# Fitting a helical minibinder to a DUF1697 protein

A tyrosine on a short helix is the landmark of this site on the target, a DUF1697 domain-containing protein. Around it lie a glycine-rich loop and a polar patch of asparagine, serine and arginine.

Target sequence: MTRYVALLRAVNIGGGSSMVMTELKEVFVSCGFDGVATYIQSGNVVFGCPETDEVAILAEIDRGIKQRWGRDVPVLLRSLAELDAMIAANPYLDVQTDHTKLLVTMLSSDPGADKQAALAAPPGETGTLTLLGRDVFVHVPDGYGRSKLSNAFVEKKTGVVGTTRNWRSVLKLRDMAAA

Starting 70-residue minibinder: MPLTAADYRRRMEEYERLVERARRGDEAARREARRMAEEVLRQPTSDDPAAREARRKFIDLMMVNDPLLQ

Predicted starting complex, target first:
Amino acid sequence: MTRYVALLRAVNIGGGSSMVMTELKEVFVSCGFDGVATYIQSGNVVFGCPETDEVAILAEIDRGIKQRWGRDVPVLLRSLAELDAMIAANPYLDVQTDHTKLLVTMLSSDPGADKQAALAAPPGETGTLTLLGRDVFVHVPDGYGRSKLSNAFVEKKTGVVGTTRNWRSVLKLRDMAAA
Amino acid sequence: MPLTAADYRRRMEEYERLVERARRGDEAARREARRMAEEVLRQPTSDDPAAREARRKFIDLMMVNDPLLQ
């Protein structure tokens, strides 16, 4: 049994229908996943599953979401082991103690070494970012809202779909997955 | 009438100020920040790419602060 976190990209957006977290939980239960729990309104779902093929897991989730809401919602997946590795790797923990200024943009795939080497903050930006594997660690000393290091910026530079969470959420989701 | 990119940027700045006050225990600011986030979510999708990008960034900002505003 492997523990996972599914992170939905940009849920509860637009003026149409909102995604209710209790219904999202029901969709994951209907996929046959164990110990399903949601965290806050941002589309974070913790669950267990014996399957280890990420593509297969995401295909089941995508099918359930499409059936329930008729929408293609990008979903990113991390195992508990991947979350532990991410937390151990964050290069900005040594220079920032205010975790509201630390974020991670999680990508659907590894963009590769050329993208890692080329990824840089634009001129005038006080924040910094680092791509390691398929995780982009972001440090925004002046706050996320003033920073150019948005989810959209990272997606444009890497060419890969992603979703962003603050460090507190990453730590909470890891703890929920380990429970 | 859809919000412009400038409208979203101005609202993001106000939202951040409310969140800073809420972090310090200001309950009225916390409620106002939550109300503003809900208002942005109800806005119709714009035909203007700049407004869509600004809205997406505001939503990212709301997701960053969601645990604070429960």
């Amino acid at each position: 049994m492997t523990r996972y976190v599914a992170l939905l990209r940009a849920v509860n957006i637009g003026g149409g229908s909102s995604m209710v977290m209790t219904e999202l939980k029901e969709v994951f239960v209907s996929c046959g996943f164990d110990g399903v729990a949601t965290y806050i309104q941002s589309g974070n779902v913790v669950f267990g599953c014996p399957e280890t093929d990420e593509v297969a897991i995401l295909a089941e989730i995508d099918r359930g979401i499409k059936q329930r809401w008729g929408r293609d919602v990008p979903v990113l997946l991390r195992s508990l082991a991947e979350l532990d590795a991410m937390i151990a790797a964050n290069p900005y923990l040594d220079v920032q103690t205010d975790h509201t200024k630390l974020l991670v943009t999680m990508l659907s795939s590894d963009p590769g070494a050329d993208k890692q080497a080329a990824l840089a903050a634009p001129p005038g930006e006080t924040g910094t970012l680092t791509l390691l594997g398929r995780d982009v660690f972001v440090h925004v000393p002046d706050g996320y809202g003033r920073s150019k290091l948005s989810n959209a910026f990272v997606e444009k530079k890497t060419g890969v779909v992603g979703t962003t969470r603050n460090w507190r959420s990453v730590l909470k989701l890891r703890d929920m997955a380990a429970a | 009438m859809p919000l412009t990119a400038a409208d979203y940027r101005r609202r993001m700045e106000e939202y951040e100020r409310l969140v800073e006050r809420a972090r310090r225990g200001d309950e009225a600011a916390r409620r106002e920040a939550r109300r503003m986030a809900e208002e942005v979510l109800r806005q119709p999708t714009s035909d203007d790419p700049a407004a869509r990008e600004a809205r997406r960034k505001f939503i990212d900002l709301m997701m960053v602060n969601d645990p604070l505003l429960q």

All structures and outcomes here were computed, with each verdict resting on a prediction model's rating of the interface and none on an experiment.

The binder initially made most of its contacts through its third helix. Its Asp60, Leu61 and Val64 gathered around the target's Tyr144, while Asp66 and Pro67 lay against the target's Ile40. Each round modified the best design up to that point, called the parent.

## 1. Lysine in place of Asp66

The binder's Asp66 packed against the target's Ile40 and hydrogen-bonded to the backbone of Gln41. Lysine was predicted to be damaging and was not kept. The model could no longer place the binder with confidence. A carboxylate can accept hydrogen bonds from backbone amides and a lysine side chain cannot, which may explain the loss.

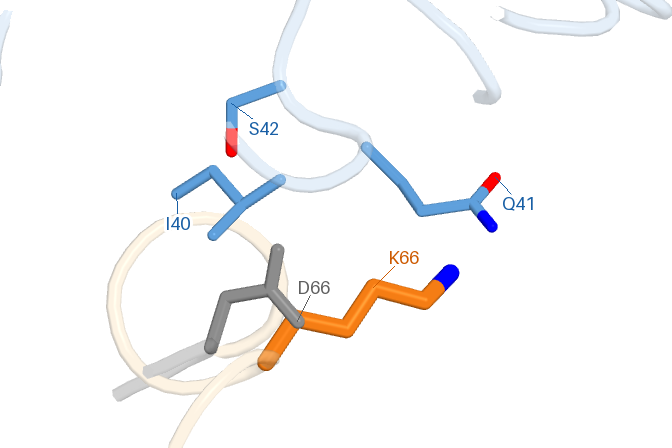
Lysine in place of Asp66 near the target's Ile40, Gln41 and Ser42, with the old side chain gray, the new one orange and target residues blue. Each close-up shows one of several predicted models, with close polar atoms joined by dashes; only those that persist from model to model count as bonds in the text.

## 2. Arginine in place of Glu53, lysine in place of Leu61

Both positions lay in the third helix, where Glu53 grazed the target's Ala152 and Leu61 rested on its Tyr144 and Gly145. The pair was predicted to be tolerated, without gain, so the parent stayed.

Arg53 found no steady partner, while Lys61 still packed on Tyr144, presumably through its aliphatic stem. The pose shifted, bringing the binder's Val64 against the target's Thr164 but costing Glu16 and Lys57 their hydrogen bonds to the target backbone. Gains and losses may have cancelled.

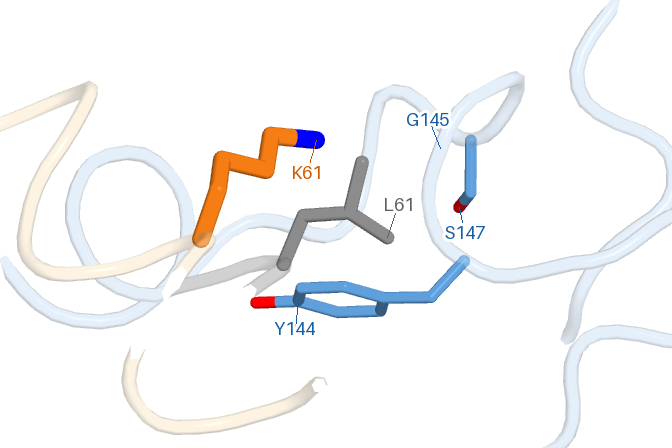
Lysine in place of Leu61, with the target's Tyr144, Gly145 and Ser147.

## 3. Tyrosine in place of Leu68

Leu68, near the end of the third helix, had no consistent contact with the target. Tyrosine was predicted to stabilize the complex, and this design became the parent.

The new side chain packed on the target's Thr100 and hydrogen-bonded to Asn166. The binder's Val64 also reached the target's Thr164, though Lys57, Asp60 and Asp66 lost some packing. The larger aromatic group probably covered surface that leucine had left unused.

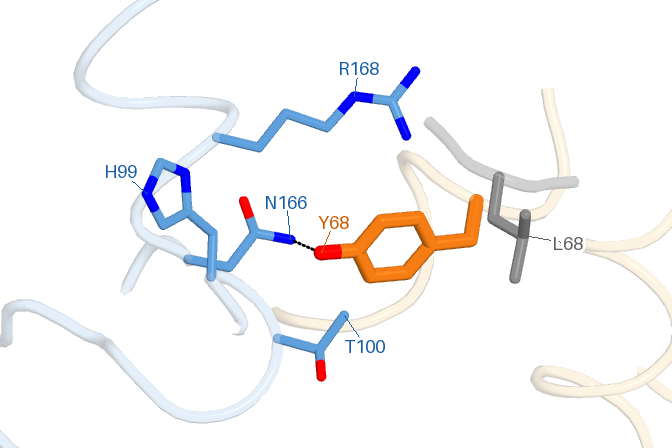
Tyrosine in place of Leu68, with the target's His99, Thr100, Asn166 and Arg168.

## 4. Glutamate in place of Asp66

In the new parent, Asp66 only brushed the target's Gly14, Gln41 and Ser42. Predicted affinity held level with glutamate, and aspartate was retained.

Glu66 packed on the target's Ile40 and Gln41 and hydrogen-bonded to the backbone of Gln41 and Ser42, as well as to the Ser42 side chain. These additions brought no net benefit. Taken with the lysine result, this suggested that the loop suited an acid of either length.

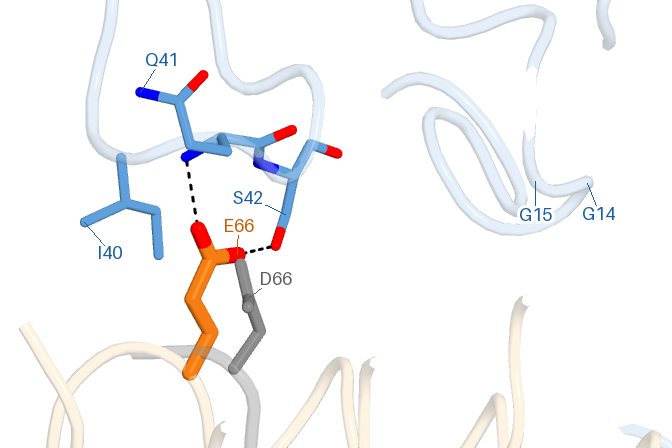
Glutamate in place of Asp66, with the target's Gly14, Gly15, Ile40, Gln41 and Ser42.

## 5. Glutamate in place of Leu41

The binder's Leu41, in the second helix, leaned on Ile13 in the target's glycine-rich loop. The variant was neither superior nor inferior by the score and was set aside.

Glu41 kept the Ile13 contact, packed on the target's Gly14 and hydrogen-bonded to its backbone. That bond may have just repaid the cost of putting a charge beside a hydrophobic residue.

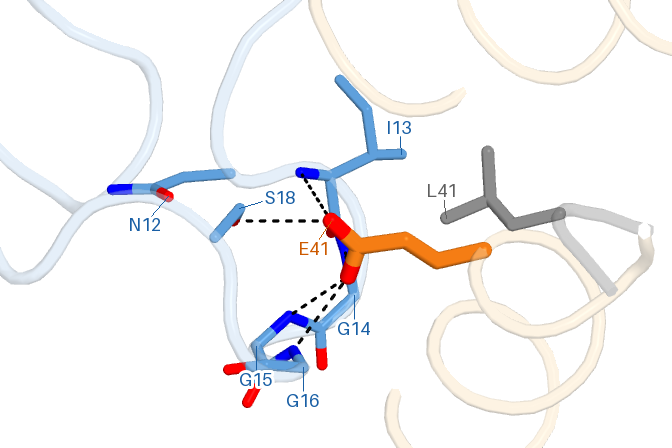
Glutamate in place of Leu41, with the target's Asn12, Ile13, Gly14, Gly15, Gly16 and Ser18.

## 6. Leucine in place of Ala37

Ala37, a turn earlier on the same helix, sat against the target's Gly14. By the model, the leucine variant was less likely to bind, so alanine stayed.

Despite its size, Leu37 made no lasting target contact, and the binder's Tyr68 lost its hydrogen bond to the target's Asn166. A methyl group probably allowed a close approach to the loop that a branched side chain could not match.

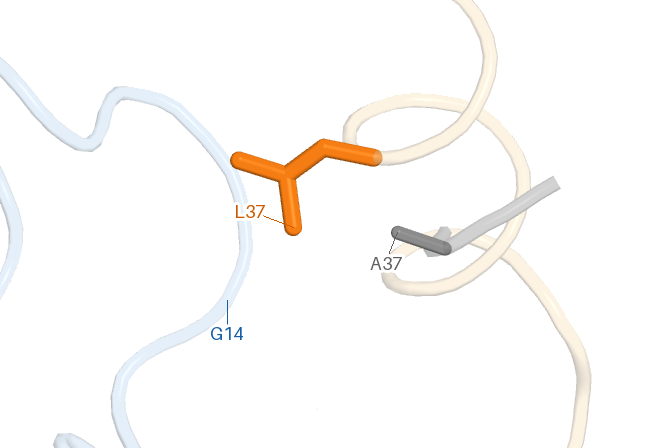
Leucine in place of Ala37, with the target's Gly14.

## 7. Isoleucine in place of Ala37, tyrosine in place of Asp60

While Ala37 touched the target's Gly14, Asp60 in the third helix packed on its Ser150 and Asn151 and hydrogen-bonded to the backbone of Asn151 and Ala152. Together the substitutions were predicted to destabilize the complex severely, and both were dropped.

No reliable pose emerged. Isoleucine may have crowded the loop, and tyrosine replaced a compact hydrogen-bond acceptor with a bulky ring, but their effects could not be separated.

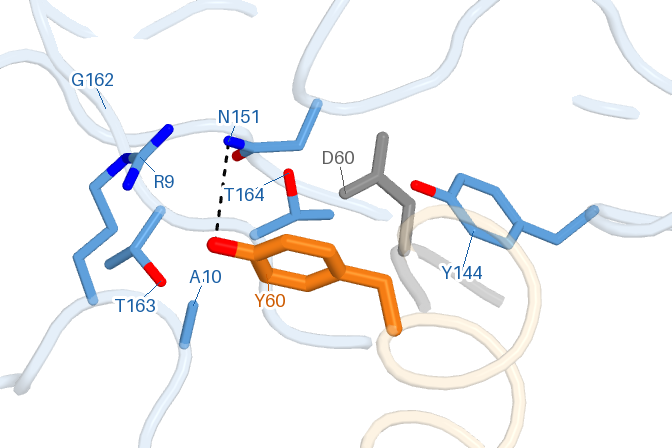
Tyrosine in place of Asp60, with the target's Arg9, Ala10, Tyr144, Asn151, Gly162, Thr163 and Thr164.

## 8. Arginine in place of Lys57

In this parent, Lys57 of the third helix made only glancing contact with the target's Ser150. Predicted affinity rose with arginine, which was carried forward alongside Tyr68.

Arg57 hydrogen-bonded to the backbone of the target's Tyr144 and Ser147 and packed on Tyr144 and Ser150. Farther along, the binder's Asp66 settled against the target's Ile40 and the backbone of Gln41 and Ser42. Since the charge was unchanged, the gain likely came from the broad guanidinium group, which can bridge carbonyls while lying flat against its neighbors.

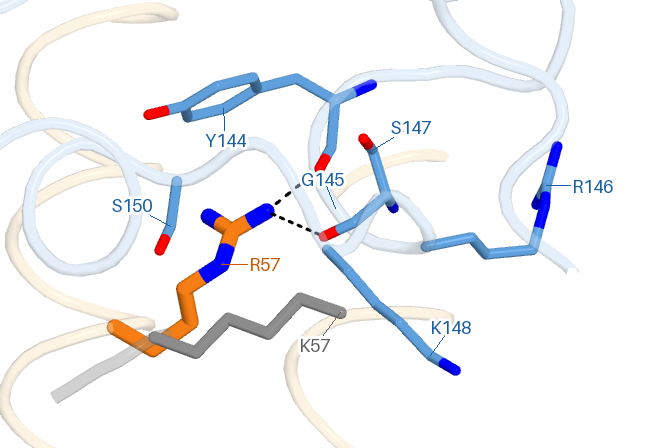
Arginine in place of Lys57, with the target's Tyr144, Gly145, Arg146, Ser147, Lys148 and Ser150.

## 9. Serine in place of Arg23

Arg23 extended from the binder's first helix to pack on the target's Thr100. The serine variant was inferior by the score and went no further.

Ser23 scarcely reached the target's Thr100 and Arg168. The binder's Glu16 gained packing and Glu20 formed a salt bridge with the target's Lys101, but Arg56 lost its salt bridge to the target's Glu155. Serine was probably too short to support this edge of the interface.

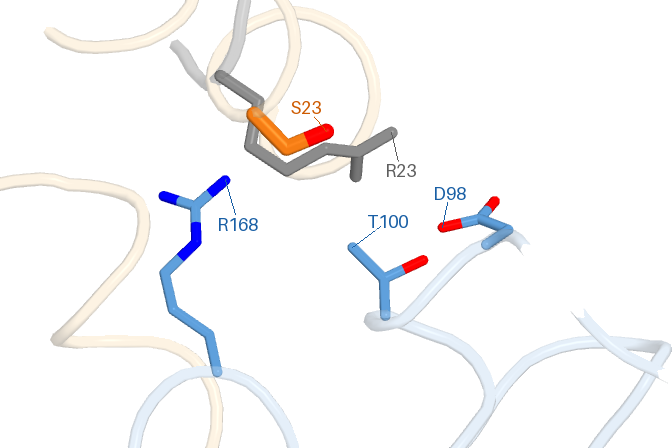
Serine in place of Arg23, with the target's Asp98, Thr100 and Arg168.

## 10. Alanine in place of Arg23

This substitution cut the side chain resting on the target's Thr100 back to a methyl group. Predicted affinity fell, leaving the parent unchanged.

Ala23 hardly touched Thr100, and the pose moved. The same exchange of salt bridges appeared as with serine, and the binder's Met63 left the target's Ala10. Alanine favors helices, so lost reach seemed a likelier cause than a weakened helix.

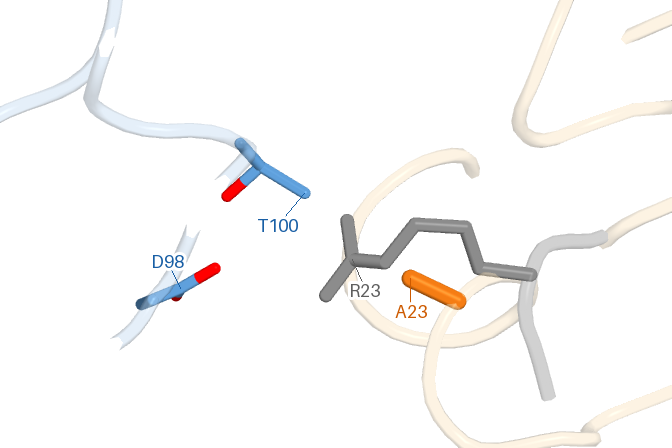
Alanine in place of Arg23, with the target's Asp98 and Thr100.

## 11. Lysine in place of Tyr68

The binder's Tyr68 now packed on the target's Thr100 and Arg168 and hydrogen-bonded to Asn166. Lysine was predicted to be highly damaging and was discarded.

The model found no convincing arrangement for the complex. Removing the ring while placing a positive charge near Arg168 could have traded good packing for repulsion.

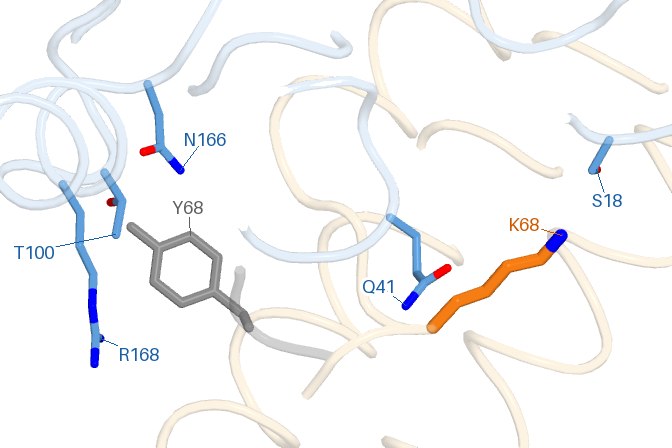
Lysine in place of Tyr68, laid onto the parent's pose, with the target's Ser18, Gln41, Thr100, Asn166 and Arg168.

## 12. Phenylalanine in place of Tyr68

Here only the hydroxyl was removed from the side chain that bonded to the target's Asn166. The change was predicted to be tolerated, though with no advantage to displace tyrosine.

Phe68 packed on the target's Thr100 and Arg168 without the hydrogen bond. The ring therefore appeared to supply most of the value at this position.

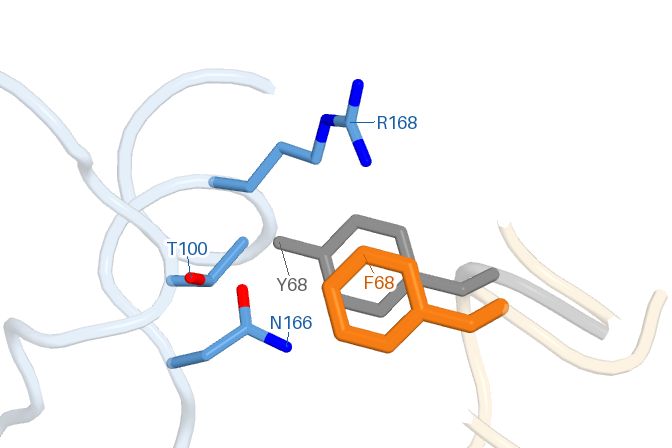
Phenylalanine in place of Tyr68, with the target's Thr100, Asn166 and Arg168.

## 13. Leucine in place of Gln70

Gln70, the binder's C-terminal residue, lay on the target's Ile40. With leucine, predicted affinity dropped sharply, and glutamine was kept.

Leu70 packed on the target's Gln41 instead. Polar links disappeared between the binder's Arg56, Asp66 and Tyr68 and the target's Glu155, Ser42 and Asn166, respectively. Leucine may have repositioned the tail, but the contacts did not fully explain so large a penalty.

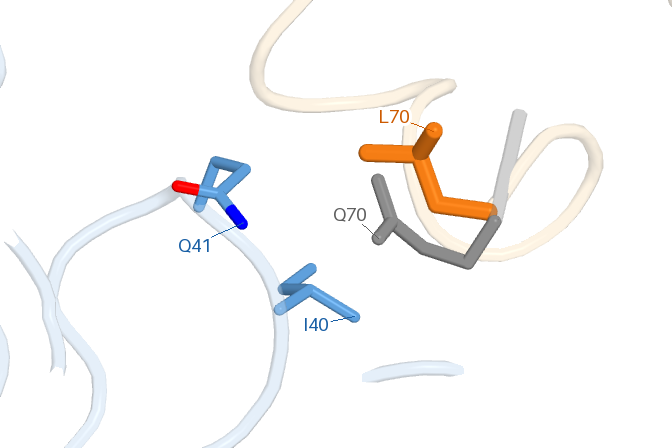
Leucine in place of Gln70, with the target's Ile40 and Gln41.

## 14. Aspartate in place of Arg23

This round reversed the charge of the binder residue packed on the target's Thr100. Aspartate was predicted to destabilize the complex and was not adopted.

Asp23 formed a salt bridge with the target's Arg168, but the Thr100 packing went, as did the link from the binder's Arg56 to the target's Glu155. Serine, alanine and aspartate were all short, which pointed to arginine's length as the useful feature, although its charge may also have mattered.

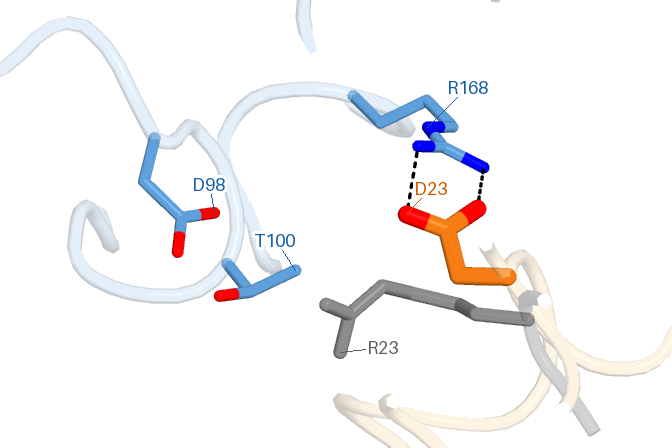
Aspartate in place of Arg23, with the target's Asp98, Thr100 and Arg168.

## 15. Threonine in place of Met12, aspartate in place of Gln70

Met12 in the first helix lightly touched the target's Gly145, and Gln70 packed on its Ile40. The model judged the variant less likely to bind, so neither substitution was kept.

Thr12 had no stable target contact, whereas Asp70 stayed on Ile40. The binder's Arg23 gained a salt bridge to the target's Asp98, but Arg56 lost its own, and Arg57 gave up its bond to the target's Tyr144 backbone and its packing on Ser150. Loosening around Arg57 may explain the decline, which could have come from either substitution.

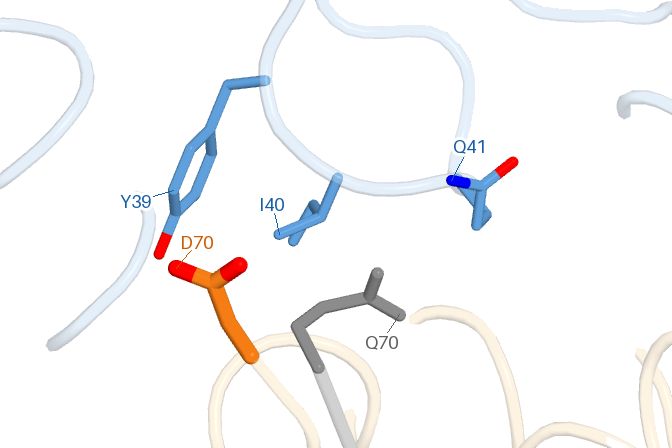
Aspartate in place of Gln70, with the target's Tyr39, Ile40 and Gln41.

## 16. Arginine in place of Glu38, aspartate in place of Pro67

Glu38 in the second helix had no regular target partner, while Pro67 in the third packed on the target's Ile40. The pair was predicted to be strongly advantageous, and both were kept.

Arg38 likewise made no steady contact. Asp67 packed on the target's Tyr39 and Ile40 and hydrogen-bonded to Asn166 and Ser169, while the binder's Asp60 gained packing and a hydrogen bond with the target's Tyr144. The Arg56 salt bridge and Tyr68 hydrogen bond were lost, so neither seemed essential. The contacts suggested Asp67 as the main contributor, but neither substitution was tested alone.

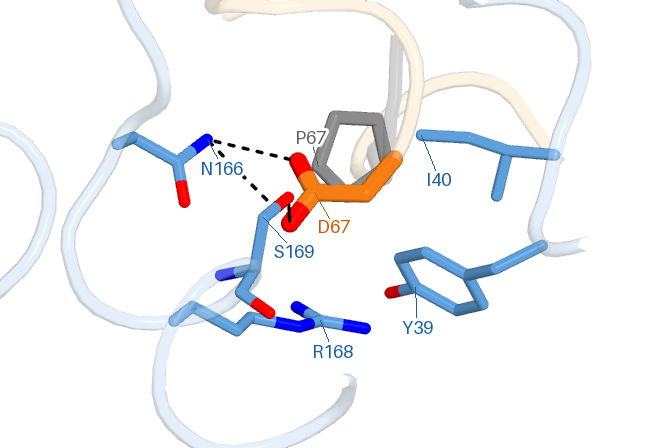
Aspartate in place of Pro67, with the target's Tyr39, Ile40, Asn166, Arg168 and Ser169.

## What the predictions favored

The best design came from round 16 and carried Arg38, Arg57, Asp67 and Tyr68. It had a confidently modelled interface and was far superior to the start by the score.

Final sequence: MPLTAADYRRRMEEYERLVERARRGDEAARREARRMAREVLRQPTSDDPAAREARRRFIDLMMVNDDYLQ

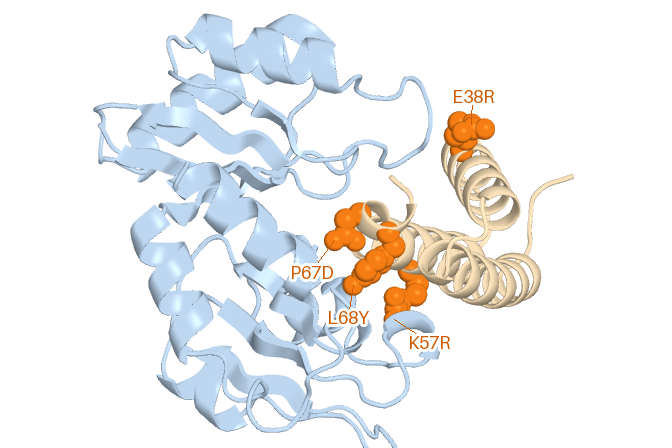
The final complex, with the target pale blue, the binder pale orange and side chains that differ from the start as orange spheres.

The predictions favored a third helix that surrounded the target's Tyr144. Arginine at binder position 57 bonded to the nearby backbone, Asp60 supplied polar contacts, and Leu61 and Val64 provided packing, although Val64 was never varied. Toward the helix end, the model preferred an acid at 66 for the target's Gln41 and Ser42, and an aromatic ring at 68 against its Thr100 and Arg168. Aspartate at 67, introduced together with Arg38, suited the target's Asn166 and Ser169.

At the edges, the model favored the long Arg23 over the target's Thr100, the small Ala37 beside the glycine-rich loop, and glutamine at 70. It disfavored lysine at 66 or 68, short side chains at 23, added bulk at 37 and leucine at 70. An extra hydrogen bond or salt bridge did not by itself raise predicted affinity, and each gain combined new polar contacts with new packing.